The target is a GYD family protein.

Target sequence: MLTFILLGRLTSLALEQAREFKERDRRAAKIIKDAGGNLVSLYYTYGQYDFVAIIEAPSQDVMTMILIEIGRFSTVCSETLMAMPPDQLYQIIENFPEHER

Starting minibinder sequence: SRRREEITAEVLREIARGLSPEEARSFLERVLKMLAKRGIKVTREEALEYARALAELKGESPDEFLRIAESVYEEFFAN

Predicted starting complex, target first:
């Protein structure tokens, strides 16, 4: 499972449909789950972005399909970061040669 | 719709930003095939738009990207 961080902005049209946010988020979570992923967390935010989602998916190709499917019925724009849990980074560092003490 | 294809093109550019040109060509082919497998209709114009978006992102001639999009479209979507 890979971890992705979705940084999103709501369009004016999406904001006009504020009453539908809950159902839209449930539909997105189902799309993600049906694709073999998992919606780990979703936060609505202040500042440059309007929401942050943490999504697990088995591959980048699966994550691409999730984003396309959500985008085809959603009025949001987003950026996607492929993320690494800290322990994964620690494992990579542990495999570095120790020759330069 | 035009917004639909613009959103898809943006997703493809976002993912392909970290890919080499060769990887981006393979990625275009895989995405189009996955859309077909899921029964998501893609028009010829949409497929060509995705190819052009990726070619532009990678700073390459669109020729090979368009050839891939044409080939996948004709095999999986034209029927």
């Amino acid at each position: 499972m890979l971890t992705f961080i979705l940084l999103g902005r709501l369009t004016s049209l999406a904001l006009e449909q504020a009453r539908e946010f809950k159902e839209r988020d449930r539909r997105a979570a189902k799309i993600i789950k049906d694709a073999g992923g998992n919606l780990v967390s979703l936060y609505y935010t202040y500042g440059q972005y309007d929401f942050v989602a943490i999504i697990e998916a088995p591959s980048q190709d699966v994550m691409t399909m999730i984003l396309i499917e959500i985008g085809r019925f959603s009025t949001v724009c987003s950026e996607t970061l492929m993320a690494m849990p800290p322990d994964q980074l620690y494992q990579i560092i542990e495999n570095f040669p120790e020759h330069e003490r | 719709s035009r917004r639909r294809e613009e959103i898809t093109a943006e997703v493809l550019r976002e993912i392909a930003r970290g890919l080499s040109p060769e990887e981006a060509r393979s990625f275009l082919e895989r995405v189009l095939k996955m859309l077909a497998k899921r029964g998501i209709k893609v028009t010829r114009e949409e497929a060509l738009e995705y190819a052009r978006a990726l070619a532009e992102l990678k700073g390459e001639s669109p020729d090979e990207f368009l050839r891939i999009a044409e080939s996948v479209y004709e095999e999986f979507f034209a029927n």

All structures and binding effects described here are inferred by computation, and none has been observed experimentally.

The first variant changes glutamate 10 to glutamine in helix 1 of the binder, and ranks about level with the starting design. Glu10 has no steady contact with the target, and Gln10 only grazes the target's Cys77 and Ser78. Removing the charge while keeping the size of the side chain therefore seems to matter little at this peripheral site. The starting design remains the reference, meaning the best design so far, from which each new variant is made and against which it is judged.

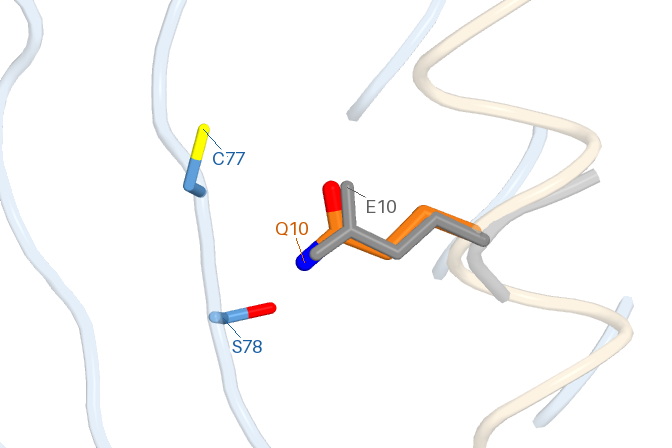
Glutamate 10 to glutamine, with the old side chain in gray, the new one in orange and the target's Cys77 and Ser78 in blue. Dashes in these pictures mark polar contacts in a single prediction; only those that persist from model to model count as bonds in the text.

Changing arginine 4 to threonine, near the start of helix 1, is predicted to be helpful. Arg4 lies against the target's Arg72, which brings two positive charges close together. The small, neutral Thr4 still touches Arg72, so relief of that repulsion is a plausible explanation. Further along the helix, the binder's Glu14 also gains a hydrogen bond to the target's Thr80. This variant becomes the reference.

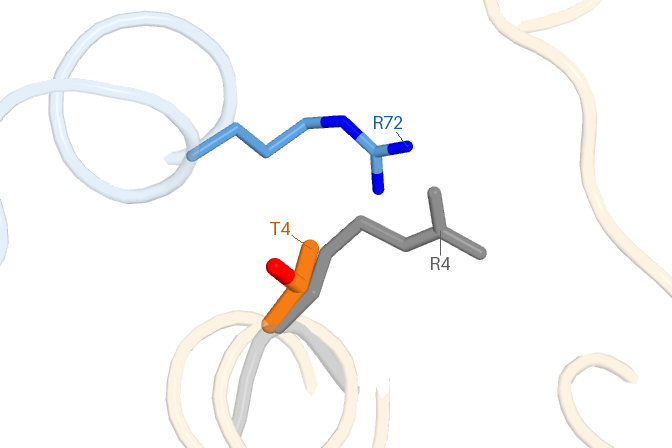
Arginine 4 to threonine, beside the target's Arg72.

In helix 2, the substitution of methionine 34 to alanine ranks lower. Met34 rests against Asp61 and Met65 on a helix of the target, whereas the alanine variant cannot be placed on the target with confidence. A lone methyl group probably falls short of the surface that methionine covers, and Met34 is retained.

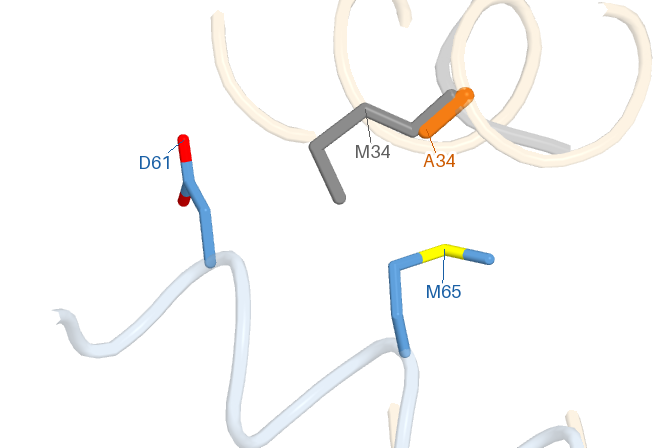
Methionine 34 to alanine, with the target's Asp61 and Met65.

The predicted effect of glutamate 14 to tyrosine, in helix 1, is negative. Glu14 meets a strand of the target at Glu79 and Thr80 and forms hydrogen bonds with Thr80, including one to its backbone. No reliable arrangement emerges for the tyrosine variant. Its bulky ring and single hydroxyl presumably cannot reproduce the bonding geometry of a carboxylate, and the substitution is not kept.

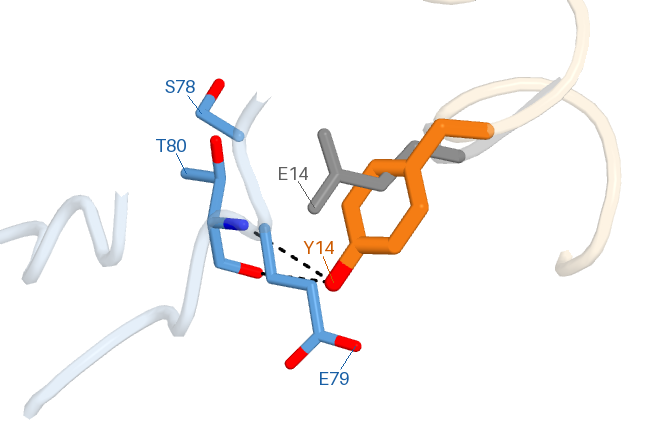
Glutamate 14 to tyrosine, with the target's Ser78, Glu79 and Thr80.

A variant that changes methionine 34 to phenylalanine ranks far lower than the reference. The contacts of Met34 with the target's Asp61 and Met65 give way to an uncertain model of the complex. Taken with the alanine result, this suggests that hydrophobicity alone is insufficient: the site appears to suit a long, flexible chain better than either a very short one or a rigid ring. Methionine again stays.

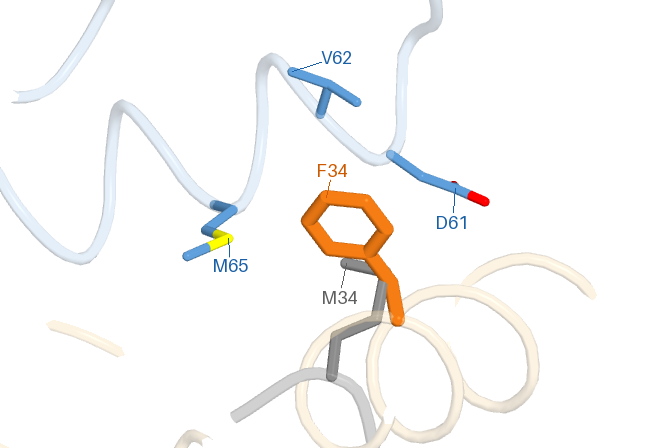
Methionine 34 to phenylalanine, with the target's Asp61, Val62 and Met65.

Changing arginine 25 to isoleucine, earlier in helix 2, is predicted to be harmless but brings no gain. Neither side chain makes a lasting contact with the target, which may be why exchanging a charged residue for a branched hydrophobic one has so little consequence. The reference keeps Arg25.

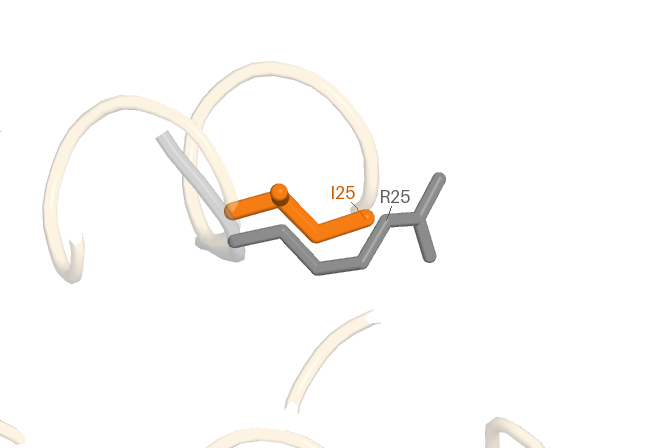
Arginine 25 to isoleucine, with no target residue near enough to be drawn.

The substitution of leucine 35 to methionine, also in helix 2, ranks higher. Both side chains sit against the target's Met65 and Ile68, and the binder's Ile40 loses its contact with the target's Glu69, so the contacts alone do not explain the gain. One possibility is that the unbranched methionine adapts more closely to the same hydrophobic patch. Met35 joins Thr4 in the new reference.

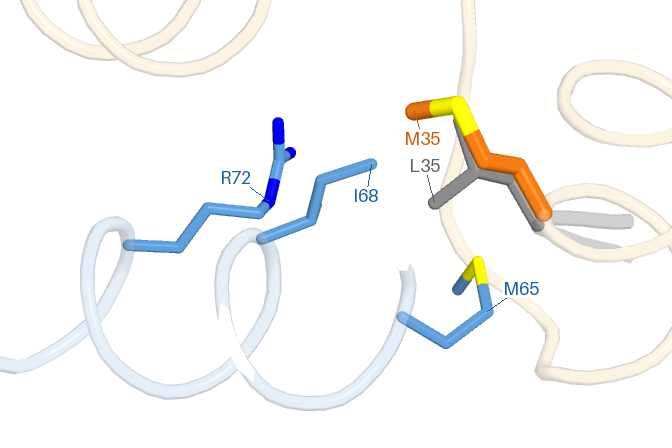
Leucine 35 to methionine, with the target's Met65, Ile68 and Arg72.

Taking the same position from methionine 35 to glutamine has a strongly negative predicted effect. Met35 covers the target's Met65 and Ile68, but the glutamine variant has no dependable placement. The two side chains are similar in length and flexibility, which points to polarity as the cause: an amide would give up water here without finding good hydrogen-bonding partners in those nonpolar side chains. Met35 is retained.

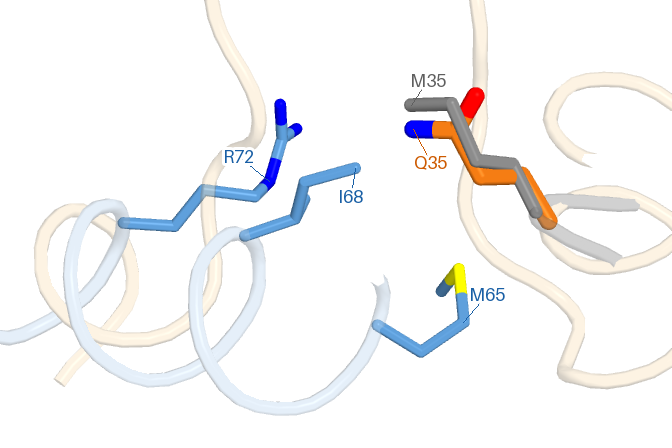
Methionine 35 to glutamine, with the variant superimposed on the earlier design's pose beside the target's Met65, Ile68 and Arg72.

Reversing a charge late in helix 2, arginine 38 to glutamate, is predicted to be harmful. Arg38 touches the target's Met65 and forms a salt bridge with its Glu69. Glu38 preserves the Met65 contact but sets a negative charge beside Glu69, probably turning an attraction into a repulsion. The binder's Thr4 also loses contact with the target's Arg72. The reference is unchanged.

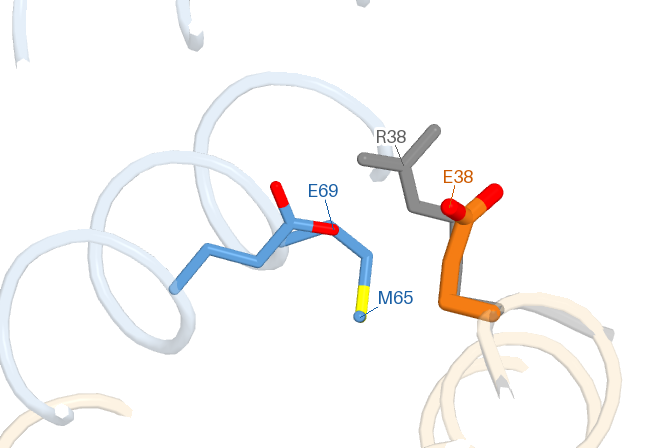
Arginine 38 to glutamate, with the target's Met65 and Glu69.

With the substitution of glutamate 14 to leucine, the design ranks far lower. Leucine has no side-chain group that could replace the hydrogen bonds from Glu14 to the target's Thr80, and the resulting complex is not modelled with confidence. As with tyrosine, the likely lesson is that hydrophobic bulk is a poor substitute for polar bonding at this strand. Glu14 stays in place.

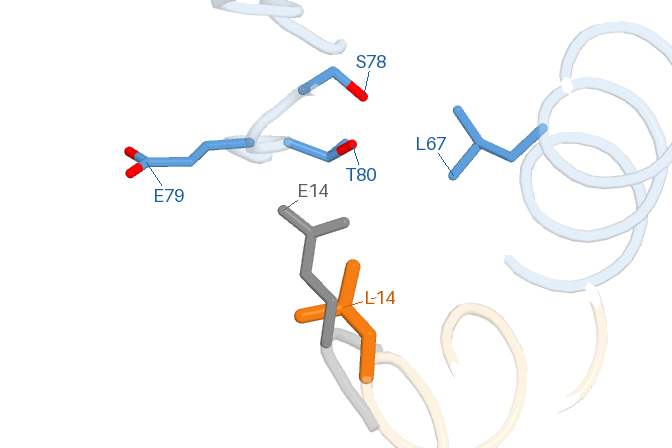
Glutamate 14 to leucine, with the target's Leu67, Ser78, Glu79 and Thr80.

At the neighboring position in helix 1, changing isoleucine 15 to phenylalanine has a strongly positive predicted effect. Ile15 reaches only the target's Gln60. Phe15 keeps that contact and extends to Met63, Thr64 and Leu67 on the same target helix, as well as Thr80 on the strand. The ring appears to fill a largely hydrophobic recess between helix and strand that isoleucine leaves open. This variant, carrying Thr4, Phe15 and Met35, becomes the reference.

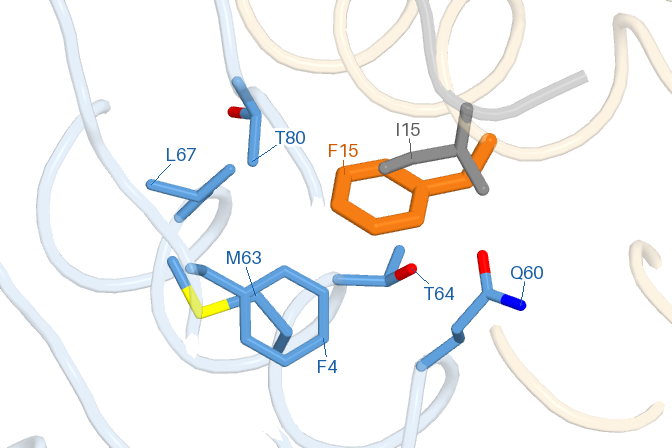
Isoleucine 15 to phenylalanine, with the target's Phe4, Gln60, Met63, Thr64, Leu67 and Thr80.

Changing threonine 4 to aspartate leaves the ranking essentially where it is. Like Thr4, Asp4 lies against the target's Arg72, and it adds a salt bridge, while the binder's Thr8 gains a hydrogen bond to the same arginine. These additions bring no clear predicted benefit, perhaps because water competes for the same groups. Across arginine, threonine and aspartate, avoiding a positive charge seems to matter more than supplying a negative one. Thr4 is kept.

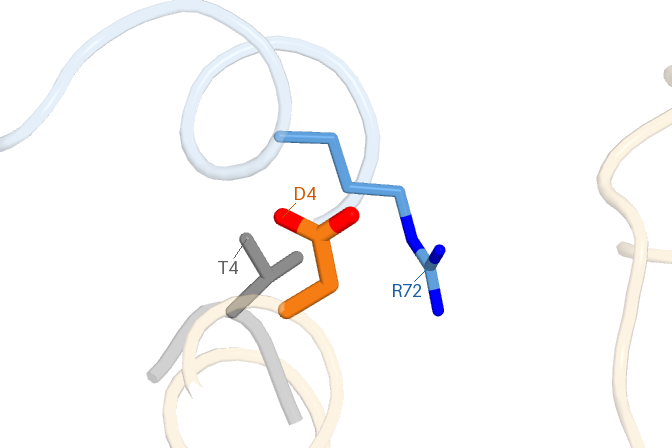
Threonine 4 to aspartate, beside the target's Arg72.

In helix 2, the substitution of arginine 30 to tyrosine is predicted to be very harmful. Arg30 forms a salt bridge with the target's Asp61, and with tyrosine in its place the binder's position on the target becomes uncertain. A neutral ring cannot supply the complementary charge, which plausibly accounts for the loss, although its different shape may contribute. Arg30 remains.

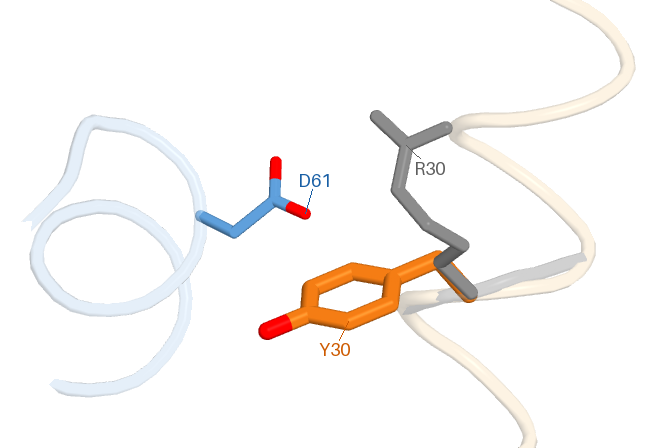
Arginine 30 to tyrosine, with the variant overlaid on the earlier design's pose near the target's Asp61.

Shortening glutamate 14 to serine gives a variant that ranks lower. The hydrogen bonds and packing between Glu14 and the target's Thr80 disappear, and Ser14 finds no consistent partner, although the binder's Arg38 picks up a contact with the target's Met65 that the current reference lacks. Serine is polar but apparently too short to span the gap, so the position seems to need reach as well as hydrogen bonding. The reference keeps glutamate.

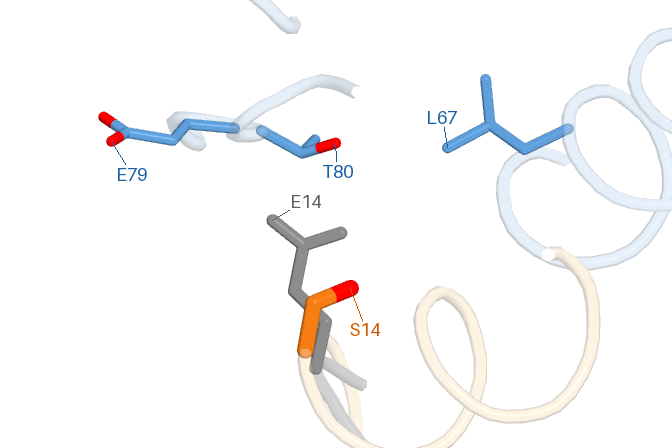
Glutamate 14 to serine, with the target's Leu67, Glu79 and Thr80.

For phenylalanine 27 to leucine, in helix 2, the predicted effect is negative. Phe27 presses against the target's Thr64, whereas Leu27 merely brushes its Asp61. The binder's Phe15 also loses contact with the target's Thr80, suggesting that the larger ring at position 27 both covers the target helix and helps to seat Phe15. The substitution is not carried forward.

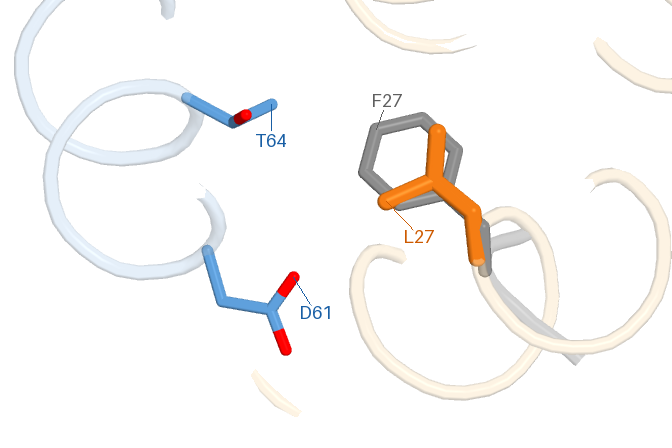
Phenylalanine 27 to leucine, with the target's Asp61 and Thr64.

Reducing phenylalanine 15 to alanine places the design far lower in the ranking. The ring's packing against the target's Gln60, Met63, Thr64, Leu67 and Thr80 is lost, leaving only a backbone hydrogen bond with Gln60. Both alanine and isoleucine thus fare much worse than phenylalanine, consistent with a recess that rewards being filled. Phe15 is retained.

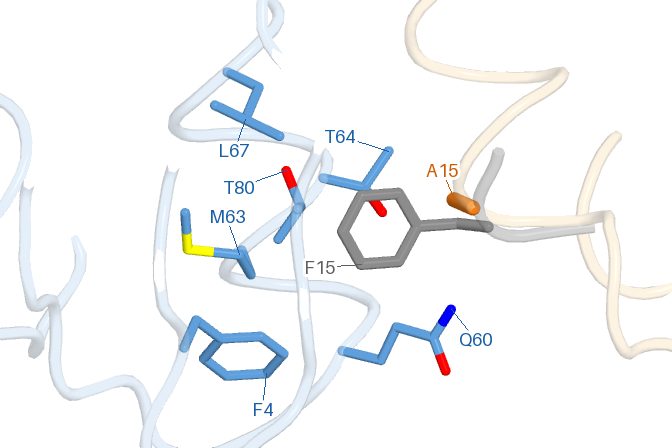
Phenylalanine 15 to alanine, with the target's Phe4, Gln60, Met63, Thr64, Leu67 and Thr80.

The substitution of methionine 35 to serine is predicted to be strongly harmful. Where Met35 lies across the target's Met65 and Ile68, the serine variant yields no trustworthy model of the interface. Serine is both short and polar, but since the longer glutamine also ranks far lower, the loss of nonpolar surface is the likeliest shared cause. Methionine remains in the reference.

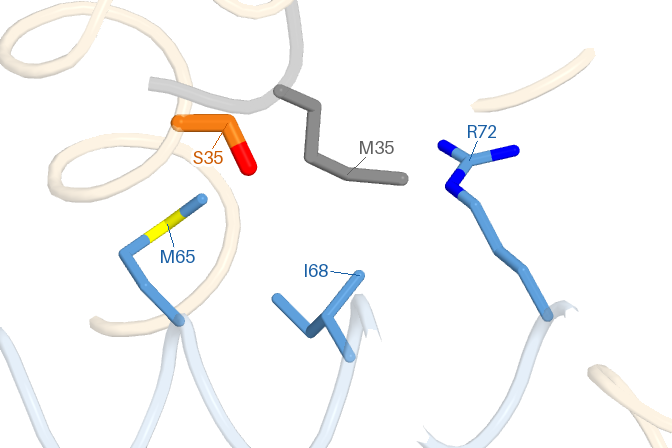
Methionine 35 to serine, with the target's Met65, Ile68 and Arg72.

In helix 3, changing tyrosine 50 to arginine produces a variant that ranks far lower. Tyr50 has no stable contact with the target, yet the arginine variant cannot be positioned reliably, so interface contacts do not explain the result. The tyrosine may support the binder's own fold in a way that a charged side chain cannot. The reference keeps Tyr50.

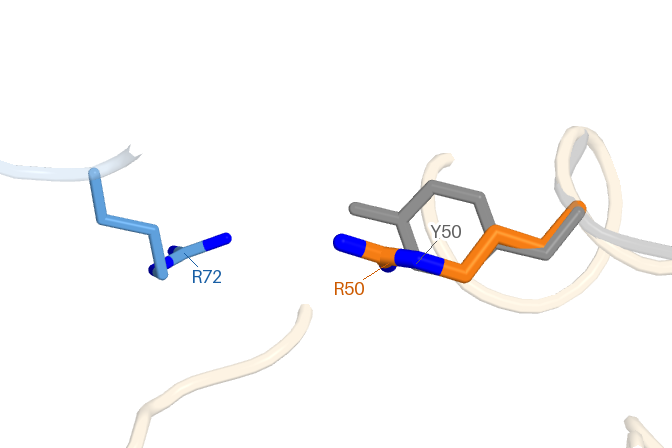
Tyrosine 50 to arginine, with the variant superimposed on the earlier design's pose and the target's Arg72 drawn.

The best design of the series combines arginine 4 to threonine, isoleucine 15 to phenylalanine and leucine 35 to methionine. It ranks far higher than the starting design, and its interface is predicted with confidence.

Final minibinder sequence: SRRTEEITAEVLREFARGLSPEEARSFLERVLKMMAKRGIKVTREEALEYARALAELKGESPDEFLRIAESVYEEFFAN

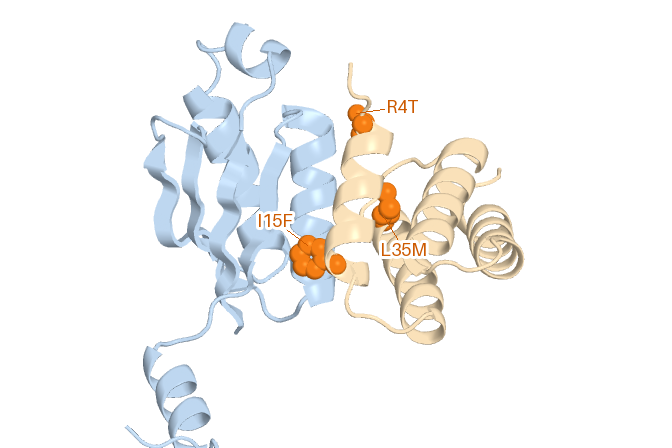
The whole final complex, with the target in pale blue, the binder in pale orange and the side chains that differ from the start as orange spheres.

Against this target, the predictions favor a binder whose first two helices lay well-fitted hydrophobic side chains along the helical surface from the target's Gln60 to Arg72. Binder position 15 does best with a large aromatic ring reaching between that helix and the target's Thr80, accompanied by phenylalanine at position 27 over the target's Thr64. Long, flexible, nonpolar methionines are preferred at positions 34 and 35, around the target's Met65. The binder's Ile7, Thr8, Val11, Val31 and Ile40 complete the modelled packing, and Lys41 adds a backbone hydrogen bond with the target's Arg72, though no variant tests these positions.

Around this core, the predictions favor specific polar partners: glutamate at binder position 14 for the target's Thr80, arginine at 30 for its Asp61, and arginine at 38 for its Glu69. At position 4, a small neutral or acidic residue serves about equally well. They disfavor like charges facing the target's Arg72 or Glu69, smaller side chains at binder positions 15 and 27, a very short or aromatic one at 34, polar ones at 35, and replacements that give up the polar pairing at 14 or 30. They also favor keeping the binder's Tyr50 over arginine, a reminder that a residue without target contacts is not necessarily free to change.